Biochemist: An exposed phenylalanine on a strand, with a tyrosine nearby, marks this site on a single-stranded DNA-binding protein from Lactobacillaceae. The target sequence is: MEDINSVQLSGTVITDVKHRQNQDFLTASAYLECIRDHQDRTKKVNVPFKLYNETAADFVKNVKLGDRVLITGRFDASVFSEAPGQSTTRYFIMATSFVKIVKEAAPVVDDQLTNPPKAANDTPIDSSNYSNVLPGGFN

The starting design, a helical minibinder of 68 residues, is: MSEEEYFNRILNIMLPLARQGYSDDEIRARAKERATAAGMERPEGRSPAELSEEAMQAVQYYLEKRAQ

Folding the sequences together gives this model.
């Protein structure tokens, strides 16, 4: 019986993509920087991941340092012993697929660098005509 | 030797053992014995233990895909 293990992560590739070719294998690996912004804080986590064979070949061909990707795979680990009585575990994501994230370039606005107050991105959603309109009748 | 050279030599030892149907533990043990007998130098960078486990994972992945 197999347990559930499924991971999806998006982020920026922050290392060169290392790859290794053997007669029957292609392996690729890199680190993904995953960011969470919360309450004026940015948290970053660097996540190692691997790909094999056709997926690795596509990755090496199409993805460069600095690109953004979404990887799908599983949480995995390599466990080995360097010395008697010691065990080392290296965690990584075993990626089974990926999508390169490409954004259309925004038009360049030549505002001088001012620090405008952050316009709250509040299109005001009107409350009374509003009642927002009523999904099922209200908010 | 380089990590790539070590990995490839260990993988070349492990694949025939896997094709003969040895268990994972036997493959690991026999590959370690053969590497020692061949006088394989330590790789630069990552250790023999880590690279051997990478090779074992690659062997298992390869056999799994072949069975499909």
């Amino acid at each position: 019986m197999e347990d559930i293990n499924s991971v999806q992560l998006s982020g920026t590739v922050i290392t060169d993509v290392k790859h290794r070719q053997n007669q029957d294998f292609l392996t690729a690996s890199a680190y993904l920087e995953c960011i969470r912004d919360h309450q004026d804080r940015t948290k970053k986590v660097n996540v190692p991941f691997k790909l094999y064979n056709e997926t690795a070949a596509d990755f090496v061909k199409n993805v460069k340092l600095g690109d953004r990707v979404l990887i799908t795979g599983r949480f995995d680990a390599s466990v080995f012993s360097e010395a008697p009585g010691q065990s080392t575990t290296r965690y990584f994501i075993m990626a089974t697929s990926f999508v390169k994230i490409v954004k259309e370039a925004a038009p360049v606005v030549d505002d001088q660098l001012t620090n405008p107050p952050k316009a709250a991105n509040d299109t005001p959603i009107d409350s009374s005509n509003y009642s927002n309109v009523l999904p099922g009748g209200f908010n | 030797m380089s990590e790539e050279e070590y990995f490839n030599r260990i993988l070349n030892i492990m694949l025939p053992l896997a094709r003969q149907g040895y268990s994972d533990d036997e493959i690991r043990a026999r590959a370690k014995e053969r590497a020692t007998a061949a006088g394989m130098e330590r790789p630069e960078g990552r250790s023999p233990a880590e690279l051997s486990e990478e090779a074992m994972q690659a062997v298992q992945y390869y056999l799994e895909k072949r069975a499909q």

Structural biologist: All the structures and binding effects we discuss are computed, and none is measured. Each candidate is made from the best design so far, the incumbent, and compared with it.

Biochemist: The binder's Asn8 hydrogen-bonds to target Asn22, and its Glu53 grazes target Ser78 and Val79. What happens to binding with glutamine in place of Asn8 and threonine in place of Glu53?

Structural biologist: It is predicted to weaken, so the starting design stays. The candidate has no reliable placement on the target. Glutamine may be too long for that hydrogen bond, or threonine may suit the helix poorly.

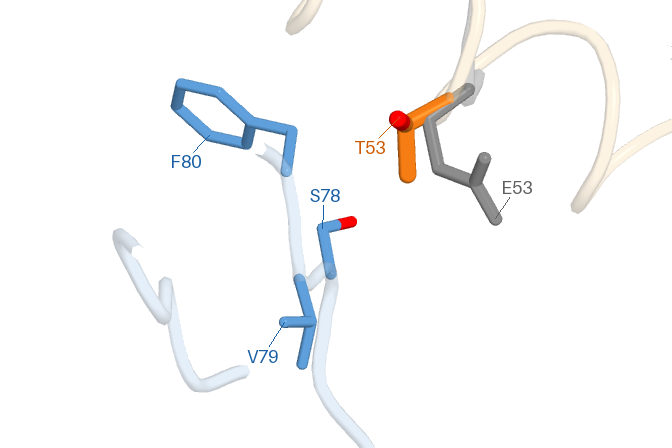
Threonine in place of Glu53 near target Ser78, Val79 and Phe80, with the old side chain gray, the new one orange and target residues blue. Dashes in these pictures mark polar contacts in a single prediction; a bond that most other predictions lack is treated as absent in the text.

Biochemist: Glu41, in a binder loop, makes no lasting target contact. Is binding lower or higher with threonine in its place?

Structural biologist: Neither; the prediction is essentially the same. Threonine doesn't engage the target either, which probably explains it, and we keep glutamate.

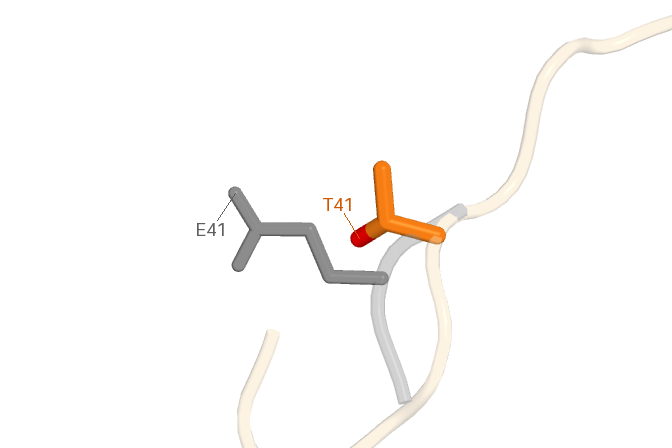
Threonine in place of Glu41, with no target residue close enough to draw.

Biochemist: The binder's Phe7 rests against target Arg20. Its Glu50 lies on target Phe80, near Glu82, and forms a salt bridge with Arg90. Would tyrosine in place of Phe7 and asparagine in place of Glu50 tighten or loosen the grip?

Structural biologist: Neither, as modelled, so they aren't adopted. Tyrosine still meets Arg20, and asparagine Phe80. The salt bridge goes, but so does the like charge beside Glu82, and these changes may cancel.

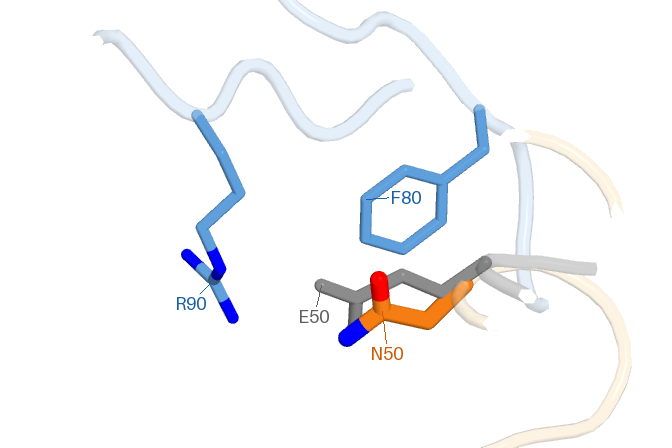
Asparagine in place of Glu50, with target Phe80 and Arg90.

Biochemist: Ala58, in the binder's third helix, touches target Phe25. Does tyrosine in place of Ala58 favour or disfavour binding?

Structural biologist: It favours predicted binding, and this becomes the incumbent. Tyrosine lies against target Phe25, Tyr52 and Asn53, and hydrogen-bonds to Asn53 and the backbone of Asp24. The ring probably covers an aromatic patch that alanine is too small to span. Nearby contacts rearrange too: the binder's Phe7 and Asn8 now reach Phe25, while its Tyr61 and Tyr62 leave it.

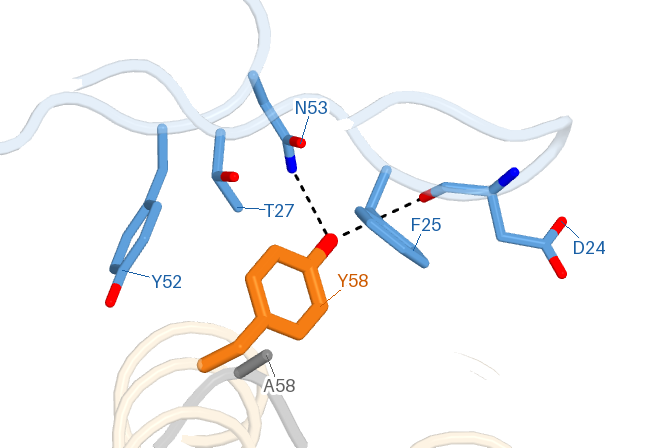
Tyrosine in place of Ala58, with target Asp24, Phe25, Thr27, Tyr52 and Asn53.

Biochemist: The binder's loop residue Arg46 sits near target Arg20, and its Glu50 still meets target Phe80 and Arg90. Is lysine in place of each favourable or unfavourable?

Structural biologist: Unfavourable, by the prediction, so the incumbent stands. Lys46 remains a positive charge near Arg20. Lys50 keeps the Phe80 contact but faces Arg90 with a like charge. Turning that attraction into repulsion is the likelier cause, though it isn't tested alone.

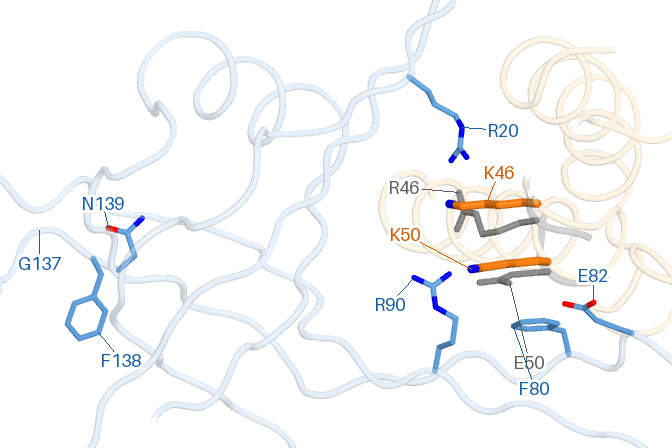
Lysines in place of Glu50 and Arg46, with target residues including Arg20, Phe80, Glu82 and Arg90.

Biochemist: Glu4, in the binder's first helix, only brushes target Gln21. Is aspartate in place of Glu4 an upgrade?

Structural biologist: Yes, a predicted upgrade, and it carries forward. Aspartate forms salt bridges with target Lys18 and Arg20 and nestles against the latter. The binder's Asn12 also gains a hydrogen bond to target Asn22. A side chain one carbon shorter seems to put the same charge in a more useful spot.

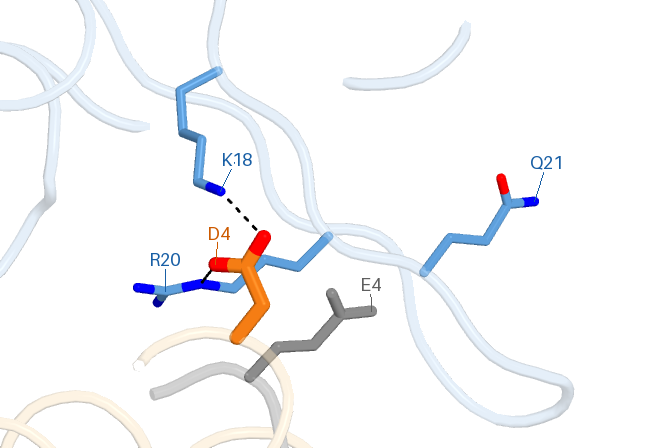
Aspartate in place of Glu4, with target Lys18, Arg20 and Gln21.

Biochemist: Gln57, in the binder's third helix, hydrogen-bonds to target Lys50, Ser78 and the Ala77 backbone, and leans on Ser78 and Phe92. The binder's Arg46 is still near target Arg20. What happens with glycine in place of Gln57 and lysine in place of Arg46?

Structural biologist: Computed binding improves, and both replacements stay. Glycine merely skims target Tyr52, lysine sits near the like charges of target Lys18 and Arg20, and the binder's Glu53 regains contact with Ser78. With those hydrogen bonds gone, the contacts don't explain the gain, and neither replacement can be credited alone.

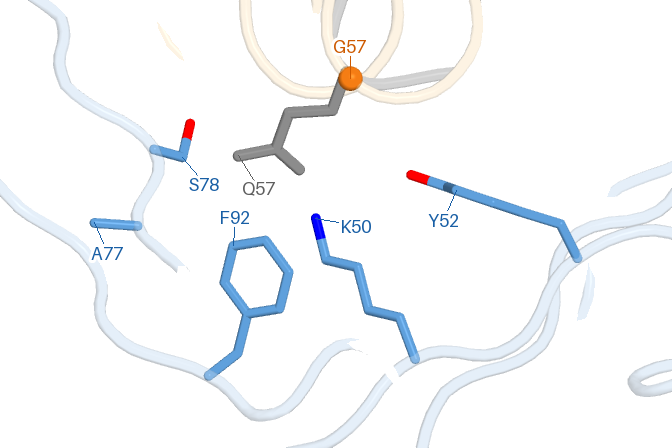
Glycine in place of Gln57, with target Lys50, Tyr52, Ala77, Ser78 and Phe92.

Biochemist: In that same binder helix, Ala49 touches target Phe80 and Glu54 forms a salt bridge with target Arg20. Is binding lower or higher with phenylalanine in place of Ala49 and tryptophan in place of Glu54?

Structural biologist: Far lower in the prediction, so both are dropped. No dependable complex emerges. Tryptophan cannot make the salt bridge, and either large ring might crowd the interface.

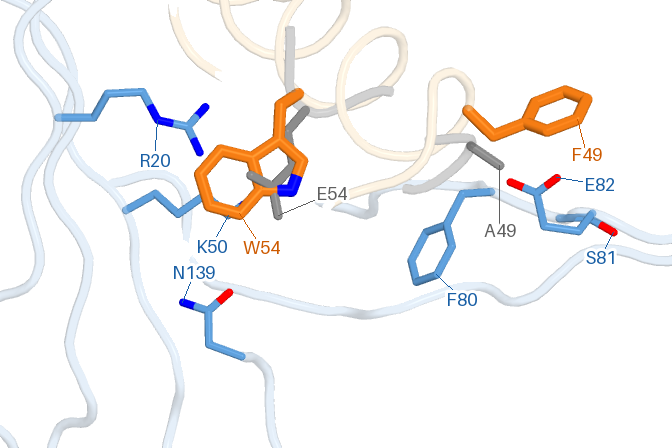
Tryptophan in place of Glu54 and phenylalanine in place of Ala49, with target residues including Arg20, Lys50 and Phe80.

Biochemist: The binder's loop residue Arg42 has no persistent target contact. Would lysine in its place tighten or loosen the grip?

Structural biologist: Neither is expected, and arginine stays. Lysine keeps the charge and likewise finds no partner on the target.

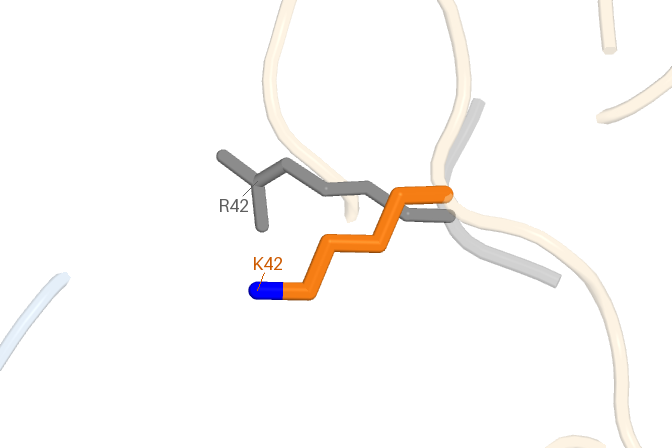
Lysine in place of Arg42, with no target residue within drawing range.

Biochemist: In the binder's third helix, Leu51 just reaches target Arg20, and Glu53 rests on target Ser78 and Val79. Do histidine in place of Leu51 and proline in place of Glu53 favour or disfavour binding?

Structural biologist: They strongly disfavour predicted binding, and the incumbent holds. The placement is too uncertain to read contacts. Proline lacks the backbone hydrogen that a helix needs, and histidine may disturb the binder's own packing, so either could be responsible.

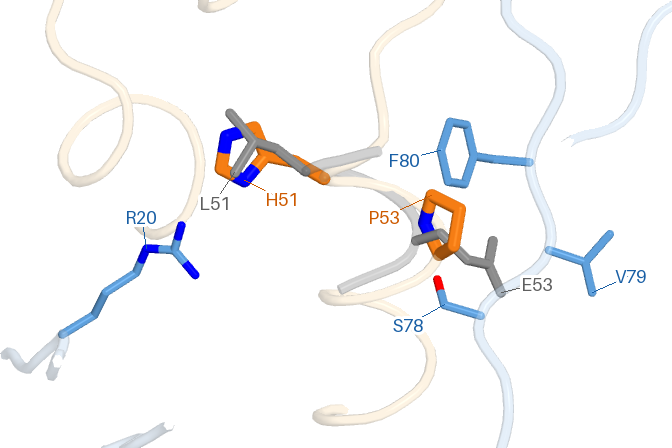
Proline in place of Glu53 and histidine in place of Leu51, laid onto the earlier design's pose, with target Arg20, Ser78, Val79 and Phe80.

Biochemist: The binder's loop residue Ser47 hydrogen-bonds to target Glu82, while Glu64, late in its third helix, has no regular partner. Is tyrosine in place of Ser47, with aspartate in place of Glu64, an upgrade?

Structural biologist: No, a predicted downgrade, and it isn't kept. Tyrosine lies against target Phe80 and Glu82, and aspartate stays unengaged. Losing serine's hydrogen bond may be the cost, even though the backbone of the binder's Ala49 gains one to Glu82.

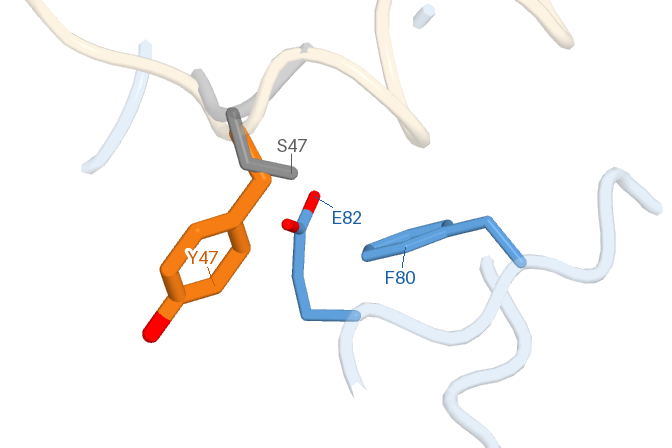
Tyrosine in place of Ser47, with the old binder laid onto the new pose beside target Phe80 and Glu82.

Biochemist: Pro16 and Lys32, in the binder's first and second helices, make no sustained target contact. What happens with alanine in place of Pro16 and arginine in place of Lys32?

Structural biologist: Modelled binding improves, giving a new incumbent. Neither new residue engages the target. The binder's Tyr58 gains target Thr27 but loses its bond to Asp24, and its Tyr61 leaves target Asn53. Those shifts offer no clear explanation. Removing proline may steady the first helix, but arginine's share is unknown.

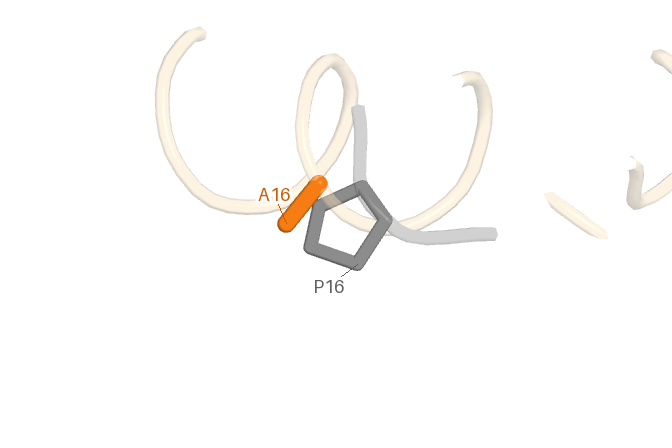
Alanine in place of Pro16, with no target residue near enough to show.

Biochemist: The binder's Tyr58 now sits among target Phe25, Thr27, Lys50, Tyr52 and Met94. Its Glu64 now forms a salt bridge with target Arg74, near Glu2. Is binding lower or higher with glutamate in place of Tyr58 and phenylalanine in place of Glu64?

Structural biologist: Much lower, as computed, so we keep neither. There is no trustworthy pose to inspect. Putting a charge on a largely nonpolar patch is plausibly costly, as is giving up the Arg74 salt bridge.

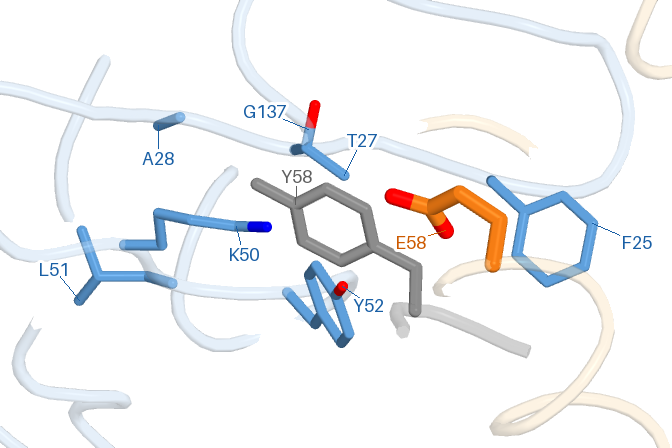
Glutamate in place of Tyr58, with target residues including Phe25, Thr27, Lys50 and Tyr52.

Biochemist: The binder's Ser47 still hydrogen-bonds to target Glu82. Would leucine in its place tighten or loosen the grip?

Structural biologist: Loosen it, the prediction says, so serine stays. Leucine touches Glu82, but its side chain cannot hydrogen-bond, and the binder's Glu53 loses contact with target Phe80. Alongside the tyrosine candidate, this suggests that a small hydrogen-bond donor suits Glu82 better than bulk does.

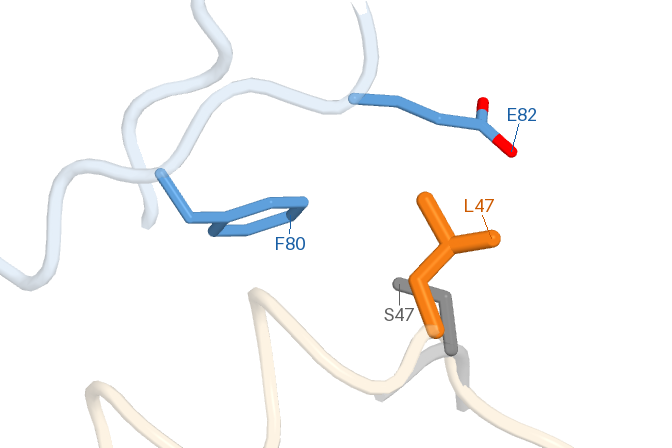
Leucine in place of Ser47, with target Phe80 and Glu82.

Biochemist: In the incumbent's third helix, Ala49 meets target Phe80 and Tyr62 is back against target Phe25. Do tyrosine in place of Ala49 and lysine in place of Tyr62 favour or disfavour binding?

Structural biologist: They heavily disfavour modelled binding and are set aside. The binder finds no convincing position. Both candidates with a ring at binder position 49 fare badly, hinting at limited room, but each has a second replacement. Here, losing the aromatic contact with Phe25 could matter as much.

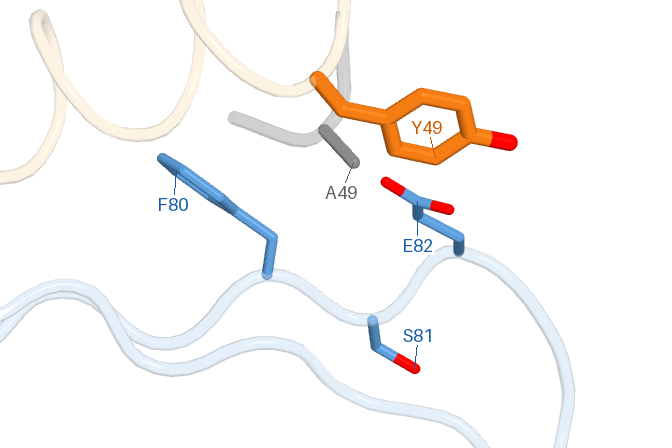
Tyrosine in place of Ala49, with target Phe80, Ser81 and Glu82.

Biochemist: The binder's Tyr58 still spans target Phe25, Thr27, Lys50, Tyr52 and Met94. Is valine in place of Tyr58 favourable or unfavourable?

Structural biologist: Unfavourable for predicted binding, so tyrosine remains. Valine reaches only Phe25 and Tyr52. The binder's Asp4 also loses its salt bridge to target Lys18, and its Phe7 leaves Thr27. Being nonpolar seems insufficient here, since both valine and alanine lack the ring's reach.

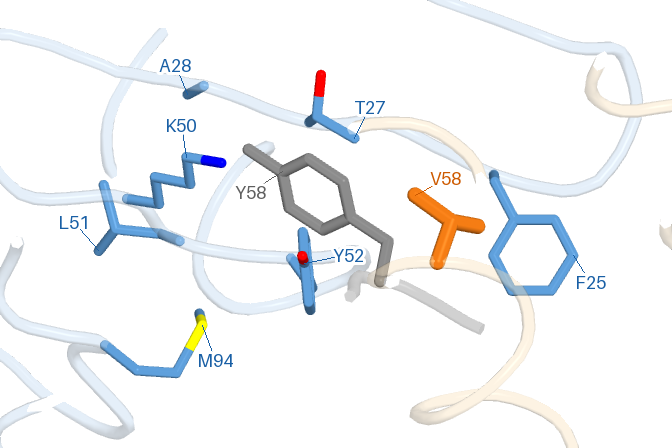
Valine in place of Tyr58, with target residues including Phe25, Thr27, Lys50, Tyr52 and Met94.

Biochemist: Which design comes out best overall?

Structural biologist: The incumbent, with aspartate in place of Glu4, alanine in place of Pro16, arginine in place of Lys32, lysine in place of Arg46, glycine in place of Gln57 and tyrosine in place of Ala58. It is predicted to bind far better than the starting design, with a confidently modelled interface. Its sequence is: MSEDEYFNRILNIMLALARQGYSDDEIRARARERATAAGMERPEGKSPAELSEEAMGYVQYYLEKRAQ

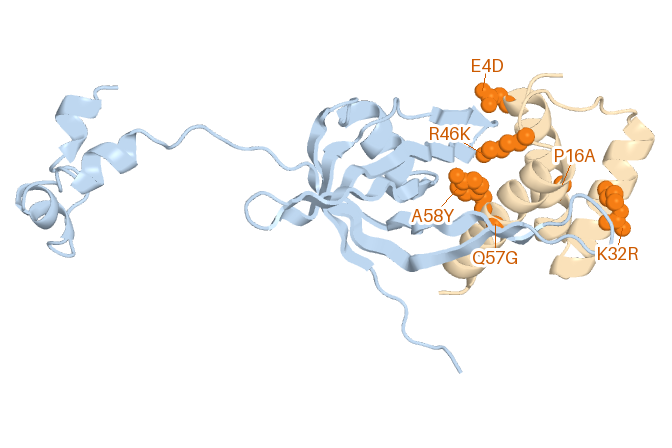
The whole final complex, with the target pale blue, the binder pale orange and side chains that differ from the start as orange spheres.

Biochemist: So what does this target want from a binder?

Structural biologist: The predictions favour a large aromatic side chain, here tyrosine, at binder position 58, covering target Phe25, Tyr52 and their neighbours. The binder's Leu11, Leu15, Tyr61 and Tyr62 surround that patch. They also favour acidic residues facing target Lys18, Arg20 and Lys50, especially the binder's Asp4, accompanied by Glu3 and Glu54. Around target Phe80 and Glu82, they favour a small hydrogen-bond donor at binder position 47 and, less certainly, a small residue at 49.

They argue against shrinking the binder's Tyr58 or enlarging its Ser47. On the weaker evidence of paired replacements, they also discourage a positive charge at binder position 50, a negative one at 58, large rings at 49 or 54, and proline within the contacting helices.